The target is a DUF5104 domain-containing protein from Oscillospiraceae, and the sequence here may cover just one domain of it. The binding site is a group of β-strands and adjoining loops, rich in serine, threonine and tyrosine.

Target sequence: MKLRNINRGLVLGGVLALGVVCYTVYDNNQFKTSKPEIEQTMRDYIADLTSANVGSSDKLKSQLTDFVNKHYADYTTSDNEYASSKSGLLEEINQAEVAAQGGDITSAEYDIKEMSINKSGADGAKVTMIYNVCYDVSKGDPTFLTTNGISTMTSGNYTNSDNYEPSTSSYKAIFSYENAEFYLLRTSDGWKIATSSDYGYGEDYNFDDNNSDSVADESKAESEIVPDSSAENTDSEGADSVE

Starting minibinder, 65 residues: MIEVEAELDGDEVYVEIRYPRGTRLELIIPADIKQVRVRDPNNGKRYEVRLRVADGSVDTEVTEL

Computed backbone of the complex, before any changes:
């Protein structure tokens, strides 16, 4: 190898750097054309999630199981730094206790306030969302799925320590999610969710949180022009690190 | 710990529950309901919120279950 010849090393380094830049521009442009599909995937996901929580408690587990199987990737891979949420969510649904007092969600509405869509690897995307969900509850103590797992709430009275009486009146539950995060993978069956969280992963999860200061269309314009791992080769010239 | 605020408006109590990581839950429940139990989605901890209506206001007491 003639890397000690400065002229030949500069030419080789230049060709490799140009190749990395060209691939990065191509890959980023391909992602831009995927953003509308990812947005529709997330809109369908929220619509289907809220719908899957509606109905009688005796059908709830099958509705939620079908929802998770439809929207979540089966799959953990060396190409994805995150484990899939699917098996955990299915286990929580299977183990969920449906209250004997029969609290049912009778209707659901949602409102997606903001959506930010950013590239995460070659076949991945990070989506952050701000959204609300309003559930109407017919009575008592519903069990329902969130993007983070099975949840419950109770609304009632104790007449003594052993005599709980759930509410017989309807009520509303309004959830506001300001930090919801989703990692998606492109699969042969379209975009699927690998991981989901209603509250984000917090400070231990070390993501660059791209600003979402706009509606969903503007979030599609948010750029990762050059992936950080690709750009590091262009910054330092790999020949320097050989010495 | 969750943070809870409650307000009486007519025959209904509005209970706002803030979870530590930014999720909020607002319950709009009949004013004769004396308690609500909720689960923190982040860590699975359960809480009981007791409600006491007096003199046109609502006091809350939060207990981890």

Every structure and outcome below is a model's prediction, with no experimental test behind it. Each candidate is made from, and compared with, the parent sequence, meaning the best design up to that point.

## Candidate 1: I29→Y

Q: What happens with I29→Y, on the binder's third strand?

A: The swap is predicted to impair binding severely. I29 rests against the target's Y171, but with tyrosine here the binder has no reliable placement. The ring may be too bulky for the space.

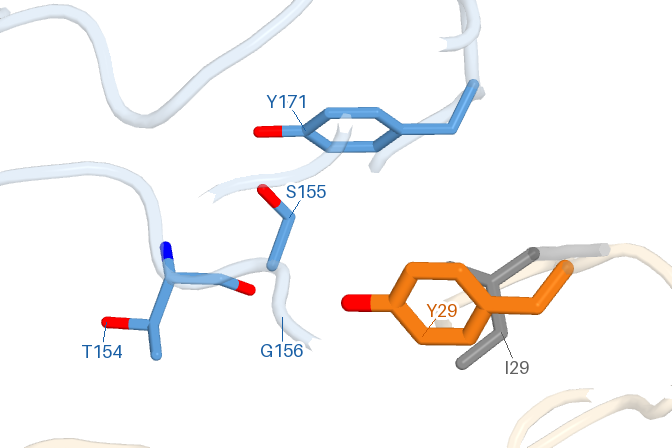
I29→Y, with the old side chain in gray, the new one in orange and target residues T154, S155, G156 and Y171 in blue. The close-ups each come from a single predicted structure, whose polar contacts are dashed; the text goes by what most predictions agree on, which may be fewer bonds.

## Candidate 2: I28→L and P41→Y

Q: How does the binder fare with I28→L on strand 3 and P41→Y in a loop?

A: Together they are predicted to impair binding greatly. I28 shares backbone hydrogen bonding with target K172 and packs against it, while P41's backbone bonds to target N148. Leucine moves a branch point and tyrosine removes proline's rigidity, but no dependable complex emerges and neither swap can be blamed alone.

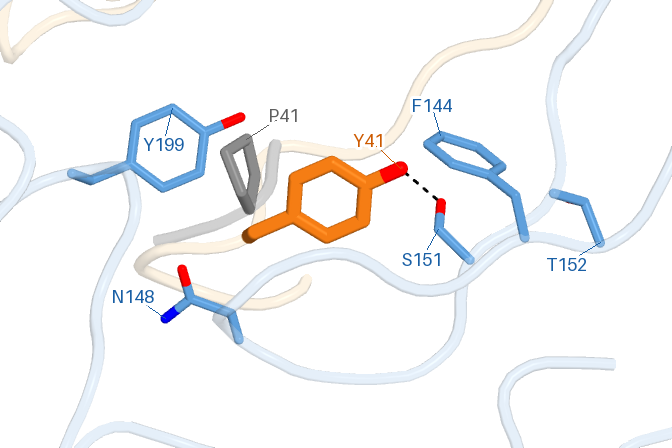
P41→Y near target F144, N148, S151, T152 and Y199.

## Candidate 3: R37→W

Q: What does R37→W do on strand 4?

A: It sharply impairs predicted binding. R37 hydrogen-bonds to and packs against the target's T154 and Y158. Tryptophan pairs with target G156 instead, the binder shifts, and its I33 and Q35 lose their hold on that glycine. A rigid ring seems a poor substitute for arginine's flexible, polar reach.

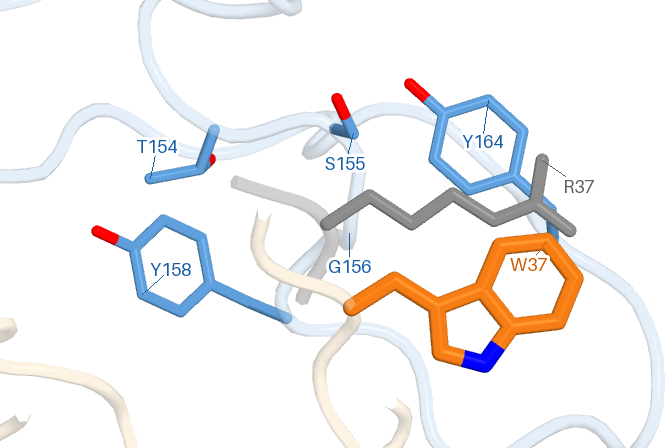
R37→W with target T154, S155, G156, Y158 and Y164.

## Candidate 4: L27→I

Q: How does L27→I, on strand 3, turn out?

A: Binding is predicted to be heavily impaired. L27 sits against target A173, and the isoleucine version cannot be placed with confidence. The residues are equal in size, so branching next to the backbone is a plausible problem.

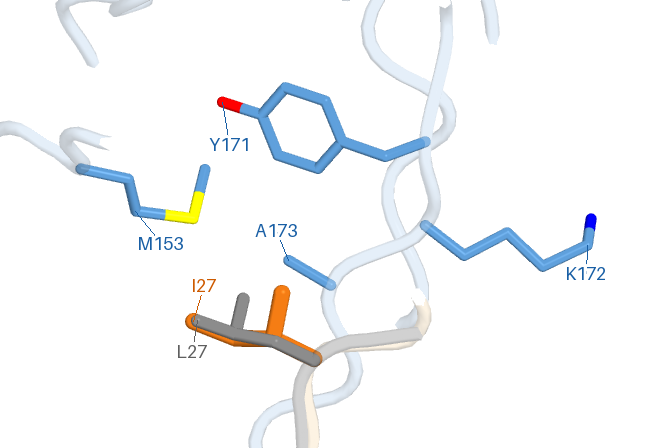
L27→I beside target M153, Y171, K172 and A173.

## Candidate 5: E26→I and N42→S

Q: What comes of pairing E26→I on strand 3 with N42→S in a loop?

A: The pair is predicted to improve binding, and both swaps enter the parent sequence. Position 26 keeps its backbone pairing with target I174. S42 still touches target Y199, though without asparagine's hydrogen bond. Isoleucine's preference for strands may help, but the swaps' contributions cannot be separated.

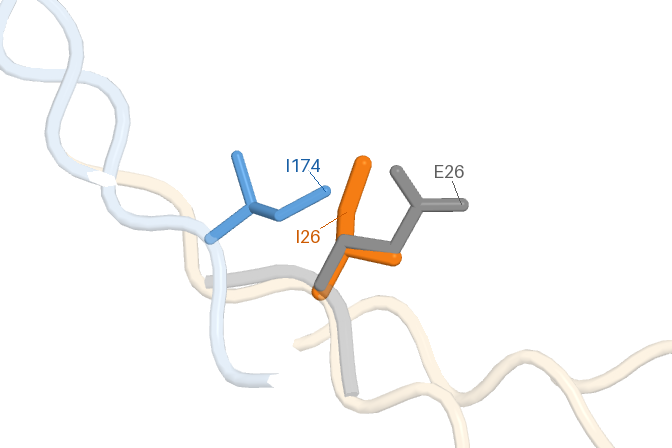
E26→I next to target I174.

## Candidate 6: R21→D and R39→K

Q: What about R21→D in a loop, together with R39→K on strand 4?

A: This combination is predicted to impair binding badly. D21 keeps the backbone bond to target N179 and the packing on Y199, but loses arginine's hydrogen bonds to the target backbone at Y199 and G200. K39 drops the bond to target I150, and the binder's D32 lets go of target N157. Arginine's reach may matter at either position, or both.

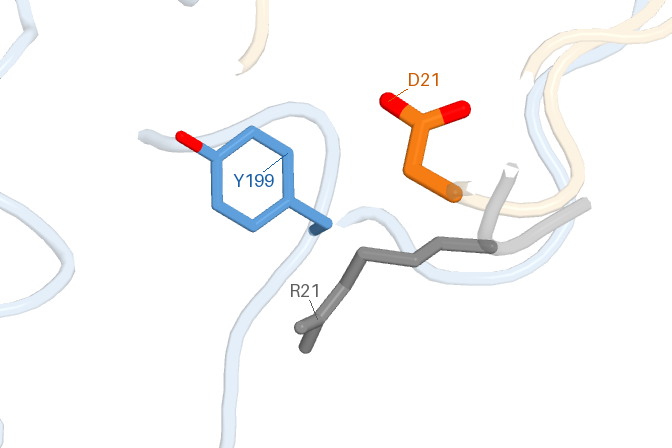
R21→D near target Y199, with the old binder overlaid on the new pose.

## Candidate 7: T23→P

Q: What is the effect of T23→P, in the loop just before strand 3?

A: Predicted binding improves, so P23 is carried forward. Proline lies against target Y177 as threonine does, while binder R21 loses its bond to target N179 and binder R24 its packing on target S176. These contacts do not explain the gain; proline may stiffen the loop in a useful shape.

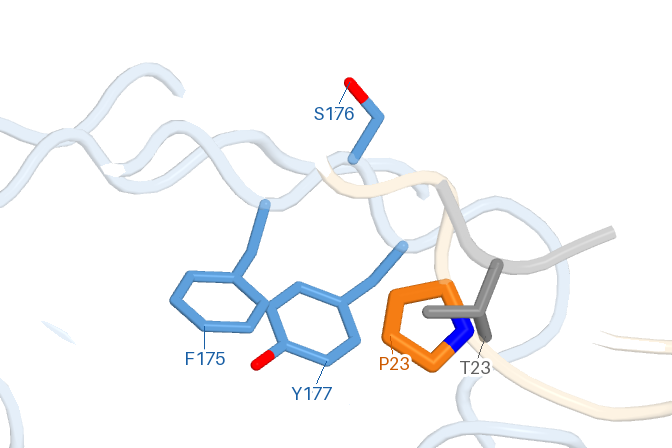
T23→P with target F175, S176 and Y177, the old binder superimposed on the new pose.

## Candidate 8: L27→N

Q: How does strand 3 respond to L27→N?

A: The swap is predicted to impair binding drastically. Leucine's contact with target A173 gives way to a complex too uncertain to interpret. Since isoleucine also fares poorly, this spot appears to need leucine's shape as well as its nonpolar character.

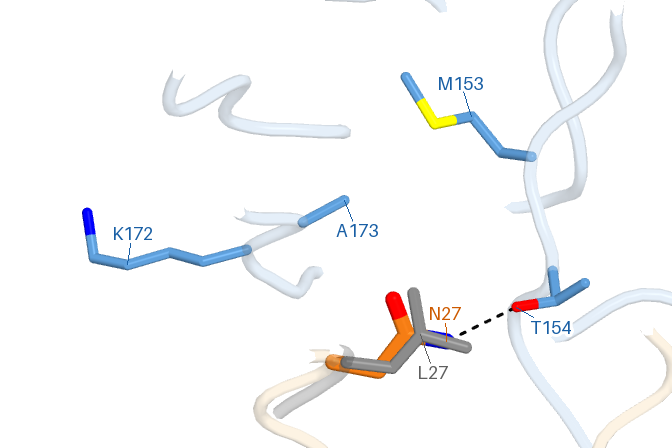
L27→N among target M153, T154, K172 and A173.

## Candidate 9: I28→F

Q: What does I28→F change on the same strand?

A: It is predicted to impair binding. Phenylalanine preserves both the backbone pairing and the packing with target K172, but binder L25 loses touch with target A173. The larger ring may disturb how the rest of the strand sits.

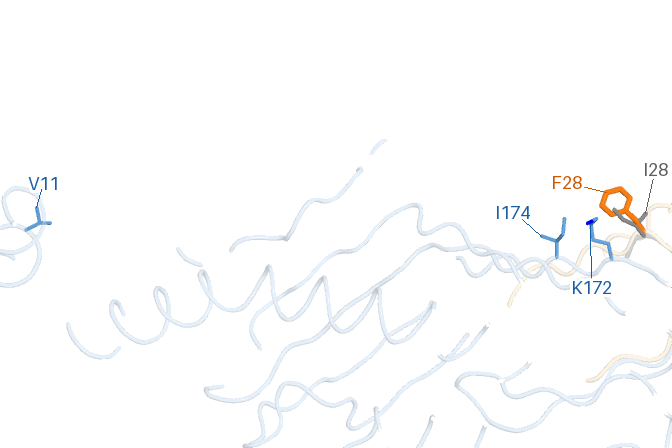
I28→F with target V11, K172 and I174.

## Candidate 10: L25→F

Q: Where does L25→F, early in strand 3, lead?

A: Modelled binding is impaired. F25 still lies on the target's A173 and F175, yet the binder moves. Its L27 gains contact with target Y171, but its I33 leaves target G156 and S167, and its K34 loses a backbone bond to target N157. Making room for the ring probably costs those distant contacts.

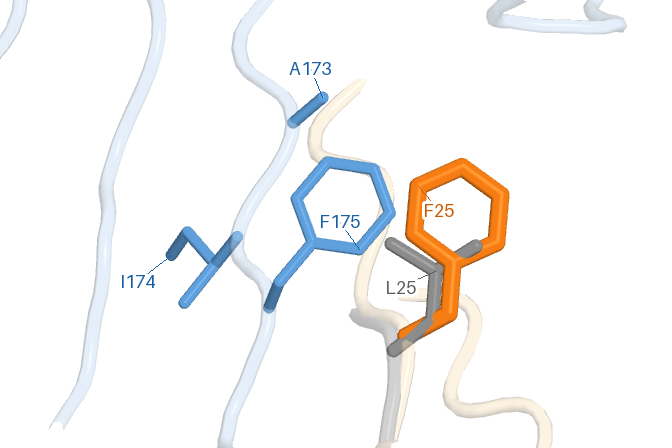
L25→F beside target A173, I174 and F175.

## Candidate 11: E7→Q

Q: What happens with E7→Q, over on strand 1?

A: Binding is predicted to stay about the same, and the parent sequence keeps E7. Glutamate touches the target's R4, whereas neutral glutamine finds no lasting partner. That contact seems to contribute little, despite the opposite charges.

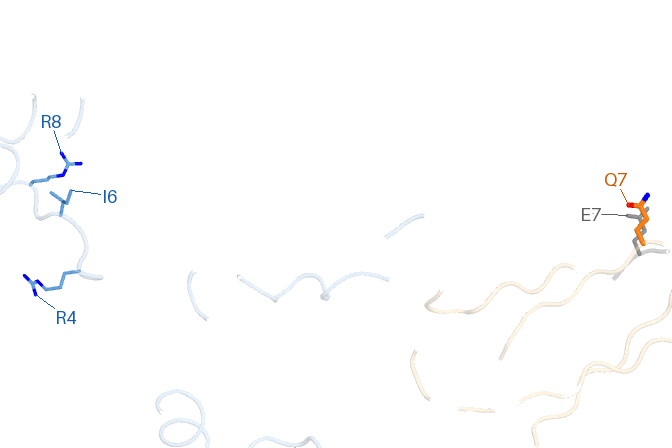
E7→Q near target R4, I6 and R8.

## Candidate 12: V36→H

Q: How does V36→H play out on strand 4?

A: Histidine is predicted to impair binding. It packs against target S155 like valine and adds hydrogen bonds to S155 and the T154 backbone, while binder R24 regains packing on target S176. The contacts alone do not account for the decline. Perhaps the new bonds fail to repay the loss of a compact, strand-favoring residue.

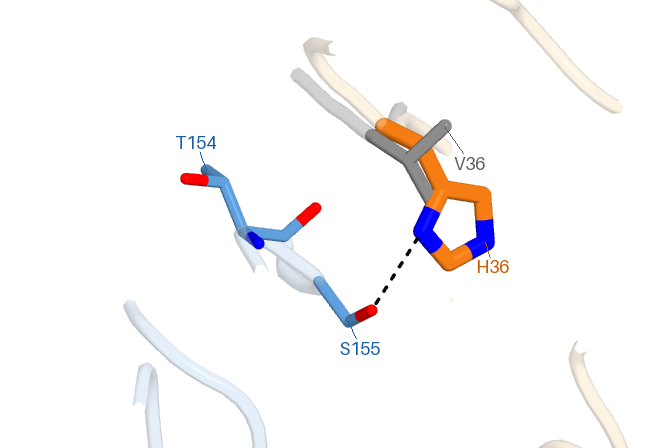
V36→H with target T154 and S155.

## Candidate 13: I29→Q

Q: What does I29→Q do on strand 3?

A: It is predicted to improve binding, and Q29 joins the parent sequence. Glutamine keeps the contact with target Y171 and adds a hydrogen bond to target N157. The binder shifts, its I33 leaving target S167 and its R37 giving up backbone bonds to target T154. A slim side chain with a polar tip seems to suit this partly aromatic, partly polar spot.

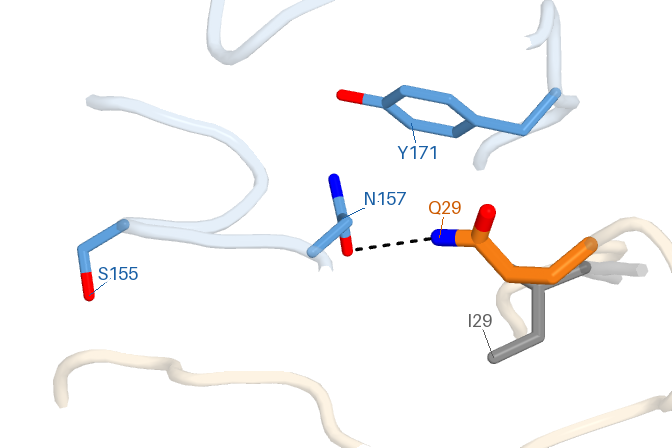
I29→Q among target S155, N157 and Y171.

## Candidate 14: Q29→S

Q: What follows from Q29→S at the same position?

A: Predicted binding is greatly impaired. Serine only grazes target Y171, the hydrogen bond to target N157 disappears, and the binder repositions. Polarity without enough length is apparently insufficient.

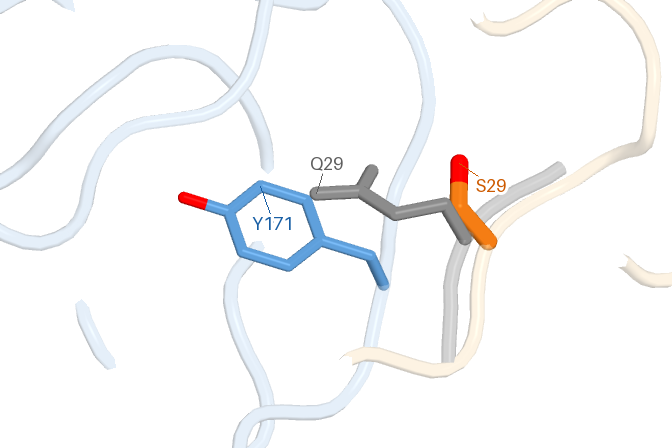
Q29→S beside target Y171, with the old binder overlaid on the new pose.

## Candidate 15: R24→S

Q: How does R24→S fare at the start of strand 3?

A: This swap is predicted to impair binding. Backbone pairing with target S176 survives, but the pose changes and binder Q29 comes off target Y171. The binder's I33, Q35 and R37 pick up contacts with target S167, N157 and T154, respectively, which seem not to compensate. Arginine's role here may be indirect.

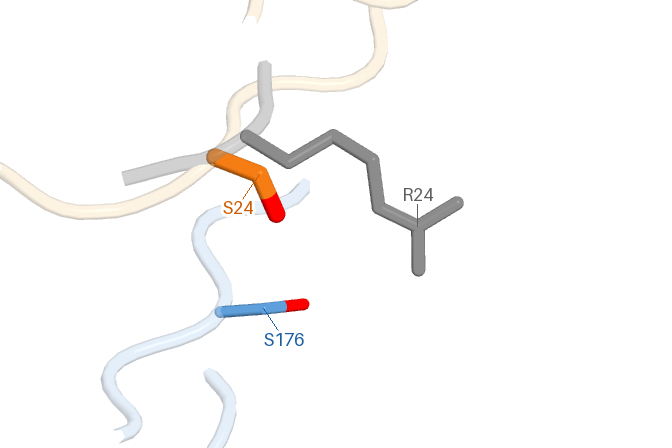
R24→S next to target S176.

## Candidate 16: K34→E

Q: What does the charge reversal K34→E do on strand 4?

A: It leaves predicted binding essentially unchanged, so K34 stays. Both residues pair with the backbone of target Y158 and lean on T159. Glutamate adds a bond to the backbone of target S161, and binder R37 reaches target Y164, but binder Q29 loses target Y171. The gains and the loss may cancel.

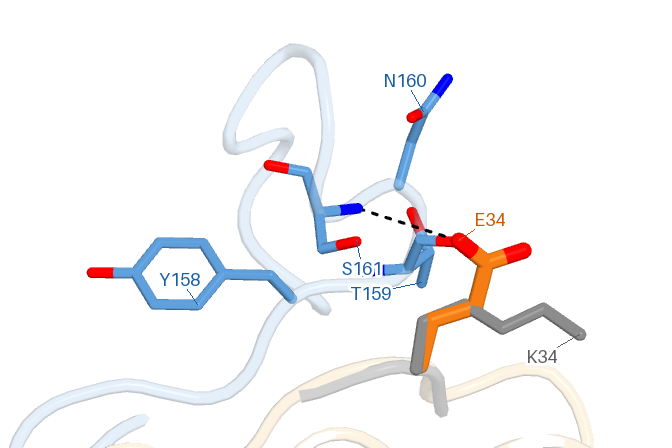
K34→E with target Y158, T159, N160 and S161.

## Candidate 17: Q29→Y

Q: What is the result of Q29→Y on strand 3?

A: Tyrosine is predicted to impair binding severely. It packs against the target's S155 and Y171 but lacks glutamine's bond to N157. As the binder shifts, its R37 meets target Y164 and its S42 leaves target Y199. As in candidate 1, the ring appears to fit poorly.

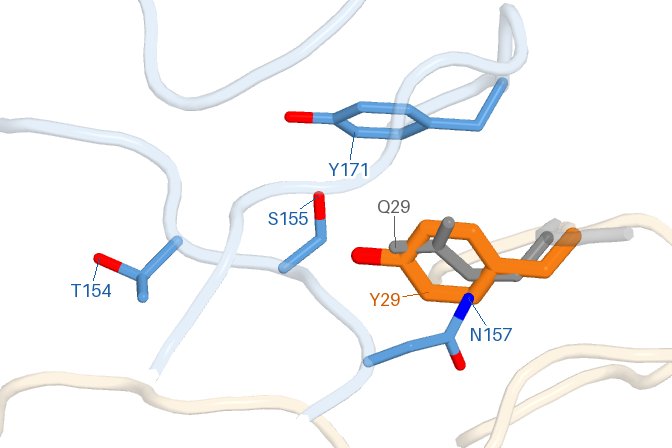
Q29→Y among target T154, S155, N157 and Y171.

## What this target wants

The best design overall is candidate 13, carrying T23→P, E26→I, I29→Q and N42→S. It is predicted to bind far better than the starting minibinder, with a confidently modelled interface.

Final sequence: MIEVEAELDGDEVYVEIRYPRGPRLILIQPADIKQVRVRDPSNGKRYEVRLRVADGSVDTEVTEL

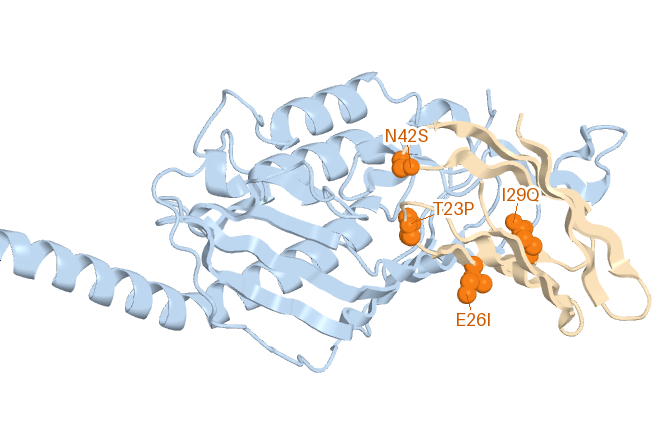
The whole final complex, with the target in pale blue, the binder in pale orange and side chains that differ from the start as orange spheres.

The predictions favor a binder that pairs its strands with the target's. Binder R24, I26 and I28 bond backbone to backbone with target S176, I174 and K172. On strand 4, binder K34 and Q35 do the same with target Y158, and R37 with target S155 and G156.

Along strand 3, the models prefer medium-sized aliphatic side chains: L25 over target A173 and F175, L27 against target T154, Y171 and A173, and I28 on target K172. At position 29, glutamine does best of those tried, touching target Y171 while bonding to N157. Strand 4 favors compact V36 and long, flexible R37.

In the binder's loops, P23 covers target F175 and Y177, while R21 and S42 meet target Y199. I26 and S42 are supported only as a pair, as is keeping R21 and R39. Arginine is preferred to serine at 24, whereas positions 7 and 34 tolerate the charge changes tried.

The predictions argue against the aromatic swaps tried at 25, 28, 29, 36 and 37, against reshaping L27, and against shortening Q29 to serine. Added contacts alone do not reliably improve modelled binding, so a side chain is best judged by how the whole interface sits around it.